# Shaping a nanobody against a PABC domain

The starting design is a nanobody that lays all three CDR loops against a mostly helical surface of its target, a bilaterian PABC domain-containing protein.

Target: GRTVGGMVPAPVIEPAVHIKGQEPLTPSMLAAAPLLEQKQLLGERLYPLIQALHPNLAGKITGMLLEIDNSELLHMLESPESLHAKVEEAVAVLQAHQAKETSPKK

Starting nanobody: QVQLVESGGGLVQAGGSLRLSCAASGFSIDIYGVHWYRQAPGKEREWVAAISYNGGKTHYADSVKGRFTISRDNAKNTVYLQMNSLKPEDTAVYYCNVIEWGGPSGLVDYWGQGTQVTVSA

Here is the predicted structure of the unmutated complex.
């Protein structure tokens, strides 16, 4: 393993996009991957952050947000304010969706 | 039970148009992004188009840009692929696909059975 000095300057330990020895997620890594792999890479990093905000809805919220442009998703991974705004927008849509699912279709 | 059913395929002459439908049952699609793929005989499945849950973002493969339009009607629980200026190379089985995040670290996707599009010269 090359955990010493290979990827980031001296230890700025921020949990934004760096997870347990995984490479930080970069635009070039995404551009090199097929579309579904891009979404898998982004979802792996988004899901735990969203789970911290909404444990029971995290899967659905993550799936909803994965259709956003990659540059915006990468920004959200590094900006709690941007992430929270998008998550709350998705929660509102999800709540309206759940209300429709529980009502009889008449 | 989650199901996706594609329809609207058929035989059409080059230059013609078709509108494919992807109807969901057993769940509401209004929180899901939807993708279209196609597979011609002897070829790998190829991504075609995608639409976000609210319709605010659409994406297209270079081979179909300007000719195909993906849209959604959440009230009808249906996504559409309008295919204009069709070419023989568009001949394929077309599949719709819904993705979701189904656990701590995994995409889960669902596929329809497909609808055949045949474009004759």
């Amino acid at each position: 393993g090359r955990t010493v000095g290979g990827m980031v300057p001296a230890p700025v330990i921020e949990p934004a996009v760096h997870i347990k020895g995984q490479e930080p997620l970069t635009p070039s890594m995404l551009a090199a991957a097929p579309l579904l792999e891009q979404k898998q890479l982004l979802g792996e990093r988004l899901y735990p952050l969203i789970q911290a905000l909404h444990p029971n809805l995290a899967g659905k919220i993550t799936g909803m947000l994965l259709e956003i442009d990659n540059s915006e998703l990468l920004h959200m991974l590094e900006s709690p304010e941007s992430l929270h705004a998008k998550v709350e927008e998705a929660v509102a849509v999800l709540q309206a969706h759940q209300a429709k699912e529980t009502s009889p279709k008449k | 039970q989650v199901q996706l059913v594609e329809s609207g395929g058929g035989l059409v002459q080059a230059g013609g148009s078709l509108r494919l439908s992807c109807a969901a049952s057993g769940f509401s699609i209004d929180i899901y992004g939807v993708h279209w793929y196609r597979q011609a005989p002897g070829k790998e499945r190829e991504w075609v188009a995608a639409i976000s849950y609210n319709g605010g973002k659409t994406h297209y493969a270079d081979s179909v840009k300007g000719r195909f339009t993906i849209s959604r009607d959440n009230a009808k629980n249906t996504v559409y692929l309008q295919m204009n200026s069709l070419k023989p190379e568009d001949t394929a089985v077309y599949y719709c696909n819904v993705i979701e995040w189904g656990g701590p670290s995994g995409l889960v996707d669902y596929w329809g059975q497909g609808t055949q599009v045949t474009v004759s010269a």

Numbering is sequential along each chain, without an antibody scheme. All structures and changes in binding are predictions, not measurements.

In CDR1, I31 rests on target K60, M64, L94 and H97. In CDR2, Y53 lies against target M64 and V93, while K57 pairs with target D69. In CDR3, W101 sits among target Q40, G43, E44, Y47, G59, T62 and L66. This design is our first reference, and each mutant is built on and compared with the reference of the moment.

## Across the three loops

I31N/G103L is predicted to bind far worse. No reliable pose emerges, so we can only infer a cause. Asparagine may be too polar for target M64 and L94, or leucine may hinder CDR3 where glycine only grazed target Y47.

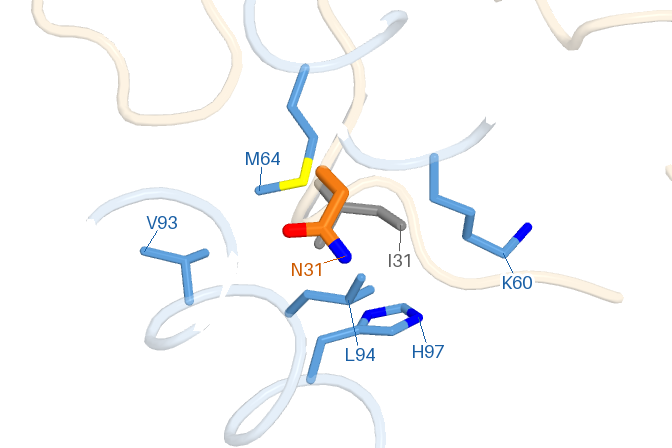
I31N, overlaid on the reference pose near target M64, L94 and H97, with the old side chain gray, the new orange and target residues blue. The close-ups each come from a single predicted structure, whose polar contacts are dashed; the text counts only contacts that most of the models share.

G33T/Y53L underperforms badly in silico and cannot be placed with confidence. Leucine removes the ring that lay on target M64 and V93, while threonine adds bulk near target E67. Either could be responsible.

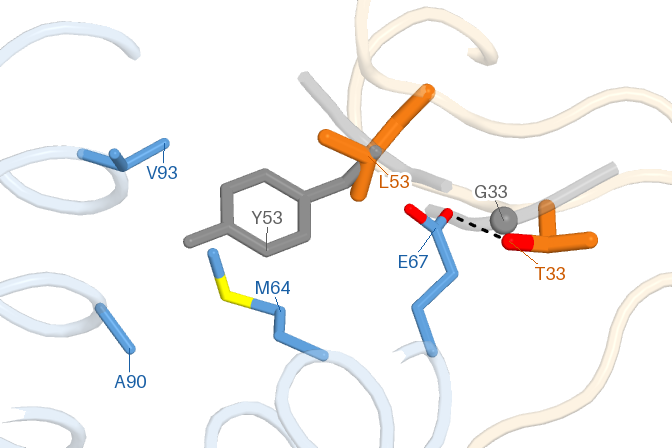
Y53L and G33T beside target M64, E67, A90 and V93.

With Y32P/G103N, predicted binding is reduced. The pose is uncertain, but proline cannot replace the tyrosine's hydrogen bond to target K60, and both mutations may restrict the shapes their loops can adopt.

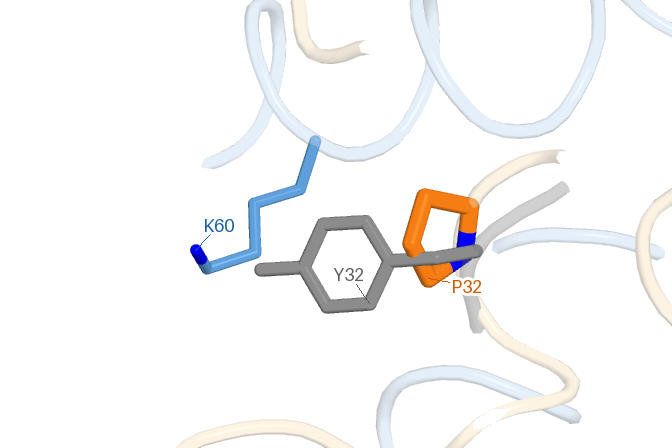
Y32P, overlaid on the reference pose near target K60.

Y53V/W101T is expected to reduce affinity sharply. Both aromatic rings give way to short, branched side chains, and no dependable pose results. Threonine probably cannot fill the space tryptophan occupied between target G43, Y47 and T62.

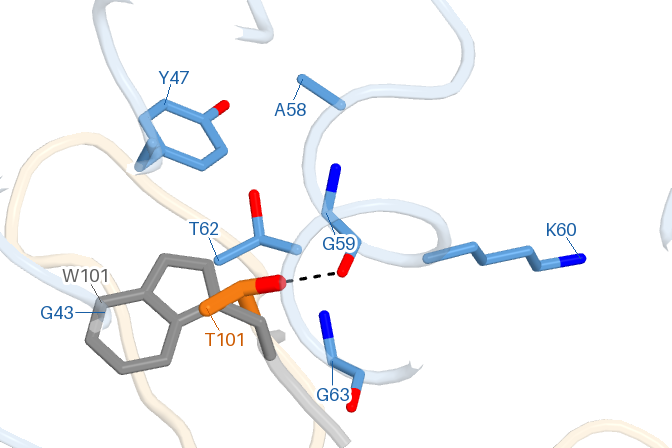
W101T among target G43, Y47, G59 and T62.

## CDR1 and CDR2 along the target's last helix

D30E/N54H is predicted to bind better and becomes the reference. Binder E30 keeps the hydrogen bond to target H97 and the salt bridge to target K100. Binder H54 hydrogen-bonds to target E89, where asparagine had no stable partner. That gain plausibly helps offset lost contacts, including binder E100's salt bridge to target K60.

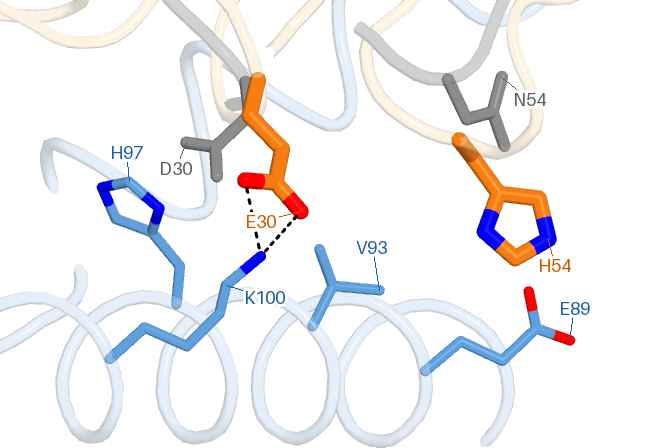
D30E and N54H with target E89, H97 and K100.

S28N/Y32E underperforms in silico. Binder N28 gains a hydrogen bond to target H97, and E32 replaces a hydrogen bond to target K60 with a salt bridge. However, binder I31 leaves target L94. Polar contacts compete with water and may not repay lost hydrophobic packing.

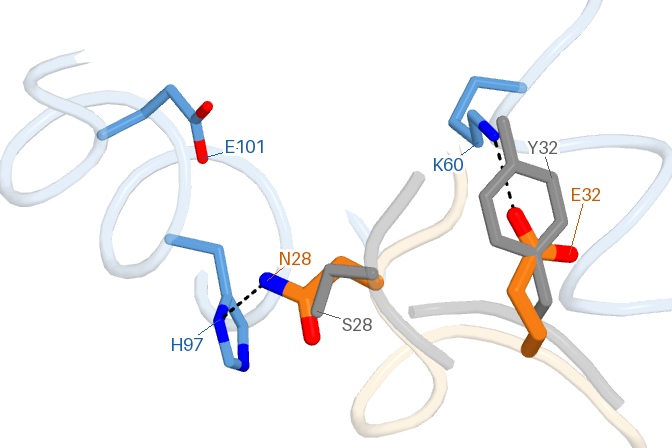
S28N and Y32E with target K60, H97 and E101.

## The aromatic contacts and their neighbors

For Y53W/L107H, predicted binding is greatly reduced. The reference's Y53 touches target M64, A90 and V93, and its L107 touches target L36 and Q40. Without a trustworthy mutant pose, we cannot tell whether the larger ring or the more polar histidine is at fault.

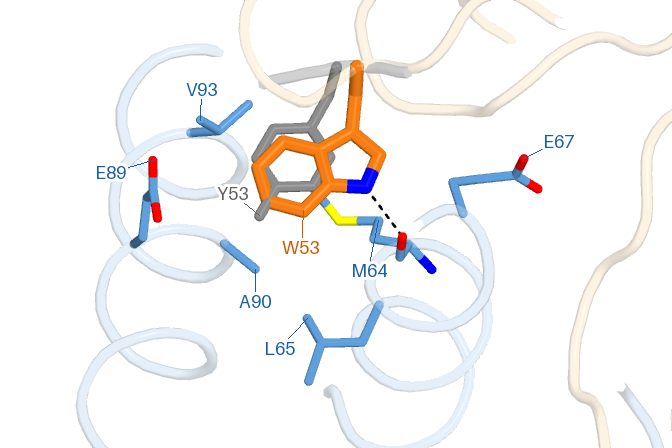
Y53W near target M64, E67, A90 and V93.

G33Y/W101Y is predicted to bind much worse, and its placement is unresolved. A ring replacing glycine may crowd target E67, while tyrosine may be too small for the tryptophan's site.

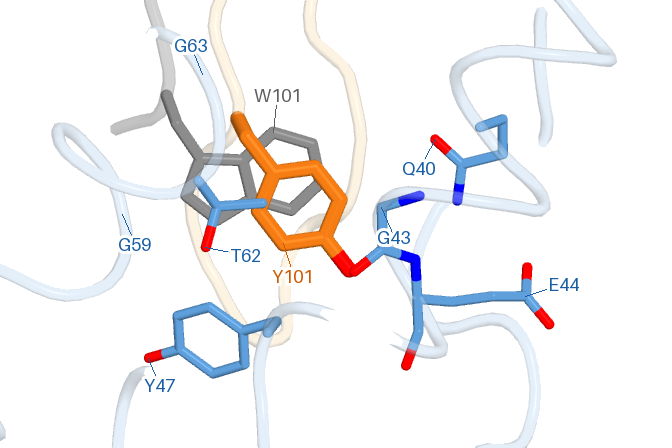
W101Y among target Q40, G43, Y47 and T62.

Y53F/W101Y underperforms by a wide margin in silico. Binder Y101 still meets target G43, Y47 and T62 but no longer Q40, E44, G59 or L66. Binder F53 keeps target M64 and loses A90 and V93. Aromatic character alone seems insufficient, although the two effects cannot be separated.

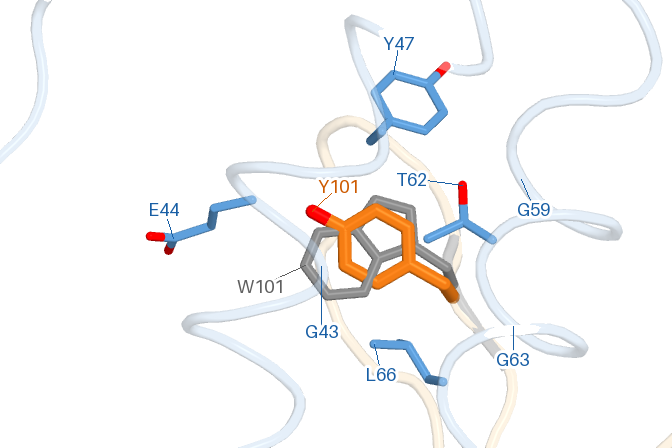
W101Y with target G43, Y47, T62 and L66.

H59Y/L107Q is expected to reduce affinity. Binder Y59 gains packing on target I68 and D69, and Q107 adds a hydrogen bond to the backbone of target Q40. Yet leucine's contact with target L36 disappears, as do binder I31's contact with target L94 and binder H35's hydrogen bond to target E67. These losses apparently outweigh the gains.

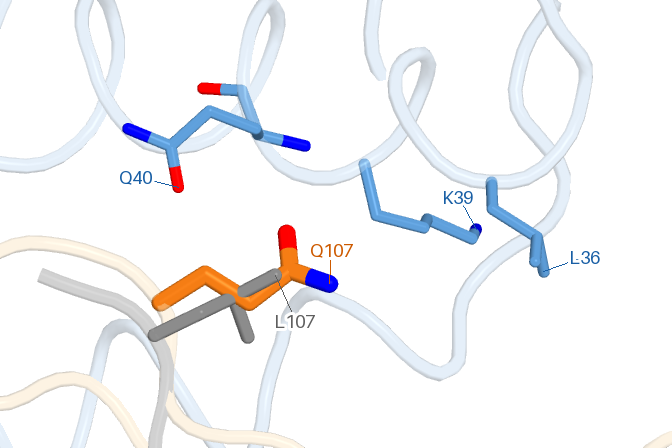
L107Q beside target L36, K39 and Q40.

## The CDR2 tip

With E30D/H54F, predicted binding is improved, and both mutations are carried forward. Binder position 30 returns to aspartate, now without a salt bridge to target K100. Binder F54 trades histidine's hydrogen bond for packing against target M64, L65, I68, K86, E89 and A90, while binder Y53 takes over hydrogen bonding to target E89. Covering this partly hydrophobic patch is a likely benefit, though it is not tested alone.

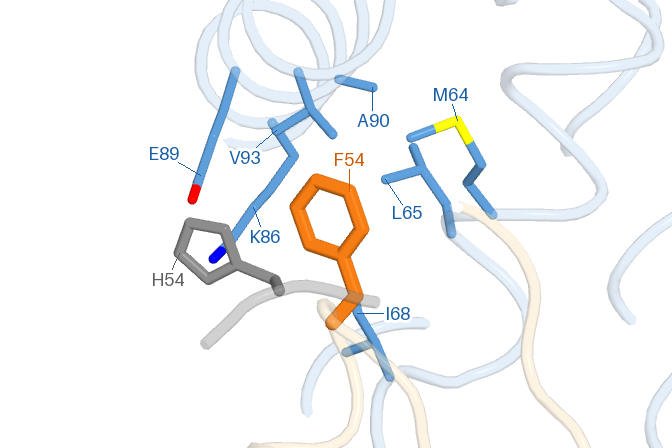
H54F among target M64, L65, I68, K86, E89 and A90.

Y53W/D109I outperforms the reference in silico and replaces it. Binder W53 hydrogen-bonds to the backbone of target M64 and lies against target M64, E67, A90 and V93. Binder I109 gives target L36 a nonpolar partner where aspartate hardly reached it. The nanobody shifts, regaining the bonds from its Y32 and K57 to target K60 and D69, while its F54 leaves target M64 and L65.

The earlier setback with Y53W may therefore reflect L107H or the different neighbors it had then.

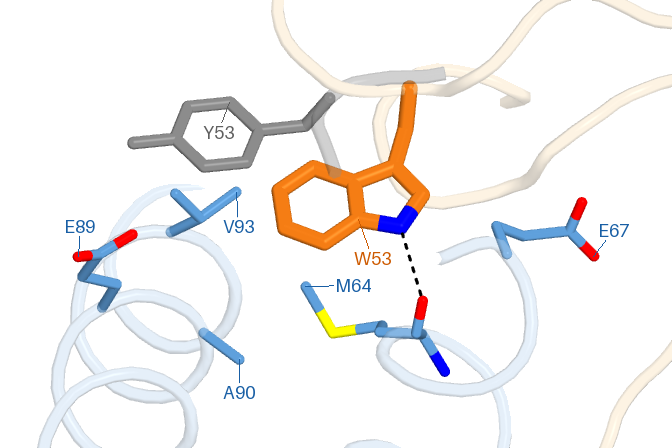
Y53W with target M64, E67, A90 and V93.

## The loop flanks and surrounding contacts

S28T/G33R is predicted to bind far worse. Binder T28 hydrogen-bonds to target E101 and R33 leans on target E67, but the pose moves, breaking contacts with target L35, I68 and D69. Every mutant replacing binder G33 fares badly, which suggests little room there, though each carries a second mutation.

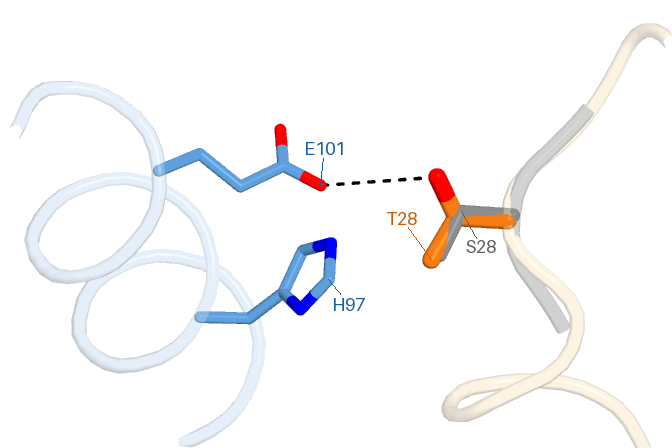
S28T near target H97 and E101, with the old binder overlaid on the new pose.

G106D/L107F is expected to reduce affinity substantially. Binder D106 finds no lasting partner. In a shifted pose, binder F107 touches target Q40 but loses the backbone hydrogen bond to it, along with leucine's packing on target L36 and K39. All the replacements tried for this leucine accompany setbacks, so its shape may matter.

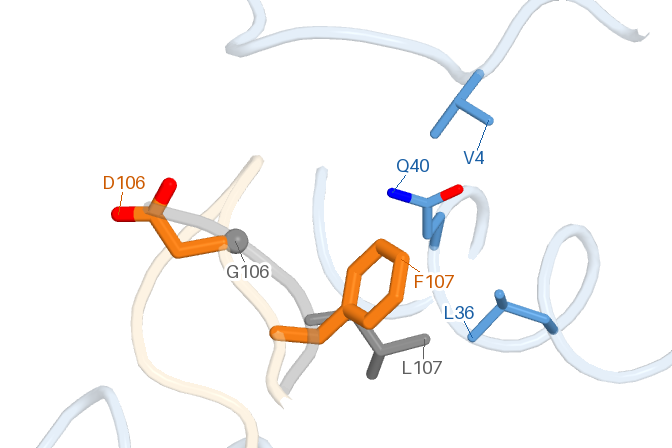
L107F and G106D near target V4, L36 and Q40, with the old binder overlaid on the new pose.

S28Y/F54L leaves predicted binding essentially unchanged, so the reference stays. As the pose adjusts, binder Y28 settles against target K100 and E101, while L54 gives up phenylalanine's packing on target E67 and I68. Gain and loss may cancel.

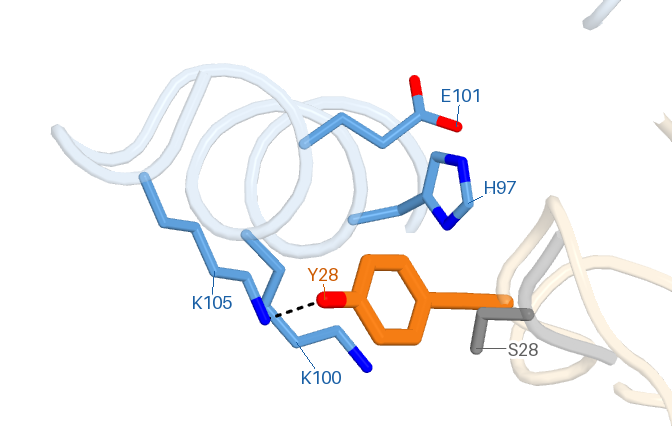
S28Y beside target H97, K100 and E101.

I99V/S105A performs about as well as the reference in silico and is not kept. Binder V99 retains target K39 but loses L66, and binder W111 picks up target L36. Neither serine nor alanine at binder position 105 makes a steady contact.

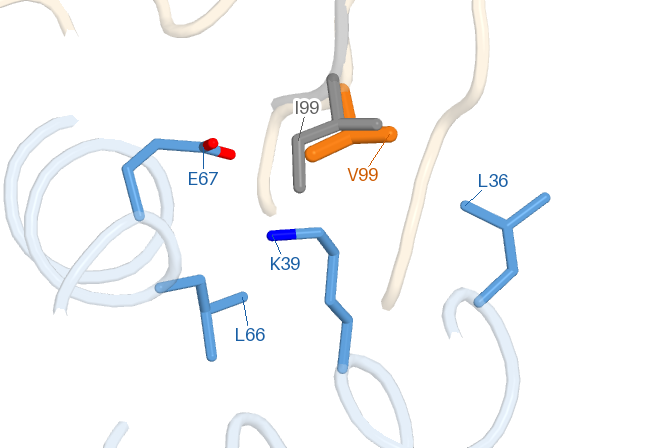
I99V with target L36, K39 and L66.

W53Y/S105L is predicted to bind worse. Tyrosine still touches target M64 and V93, but the pose shifts, and the bond to the M64 backbone and packing on target E67 and A90 are lost. Since binder L105 has no stable partner, the smaller ring is the likelier cause.

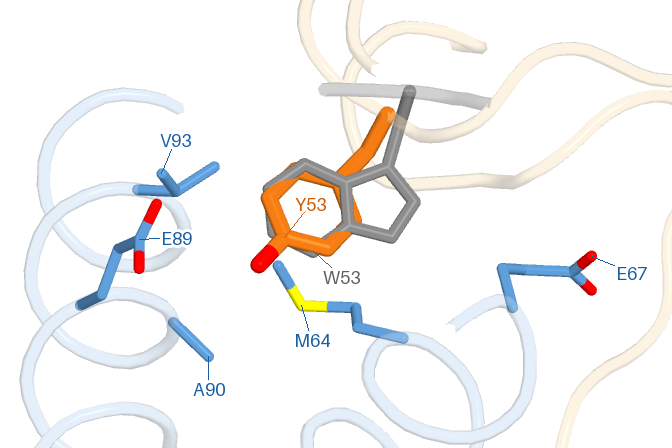
W53Y near target M64, E67, A90 and V93.

With G103F/V108I, predicted binding is about the same, and the reference stands. Neither new side chain engages the target consistently, though a shifted pose adds contacts with target Q40. Binder position 103 can evidently accept bulk in this setting.

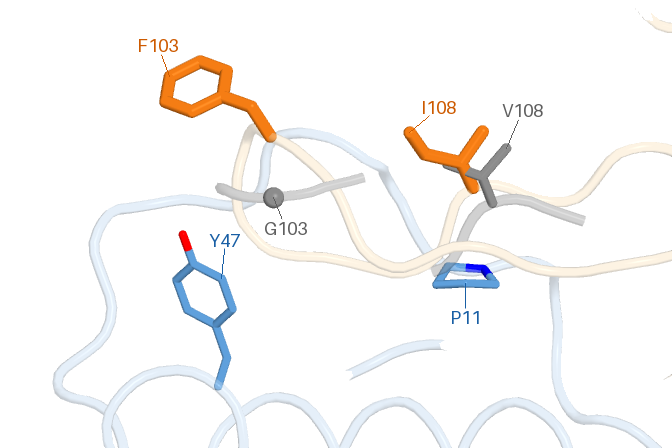
G103F and V108I with target P11 and Y47.

## The whole interface

The best design differs from the start by Y53W/N54F/D109I. It is predicted to bind far better than the start, with a confidently modelled interface.

Final nanobody: QVQLVESGGGLVQAGGSLRLSCAASGFSIDIYGVHWYRQAPGKEREWVAAISWFGGKTHYADSVKGRFTISRDNAKNTVYLQMNSLKPEDTAVYYCNVIEWGGPSGLVIYWGQGTQVTVSA

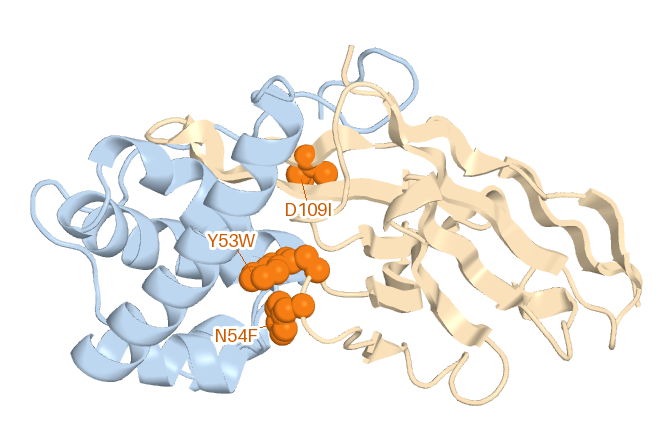
The final complex, with the target pale blue, the binder pale orange and the Y53W/N54F/D109I side chains as orange spheres.

The predictions favor two tryptophan anchors on the binder: W101 between target G43, Y47 and T62, and W53 against target M64, where it both packs and donates a hydrogen bond. Around them, they favor nonpolar side chains: I31 on target M64 and L94, F54 on target I68, and L107 and I109 on target L36. Polar support comes from binder D30 to target H97, binder Y32 and E100 to target K60, binder H35 to target E67, and binder K57 and H59 to target D69.

The predictions argue against shrinking either anchor, enlarging binder G33, or replacing binder I31, Y32 or L107, although paired mutations make each of these an inference. Above all, they favor keeping the hydrophobic packing intact over adding polar contacts at its expense.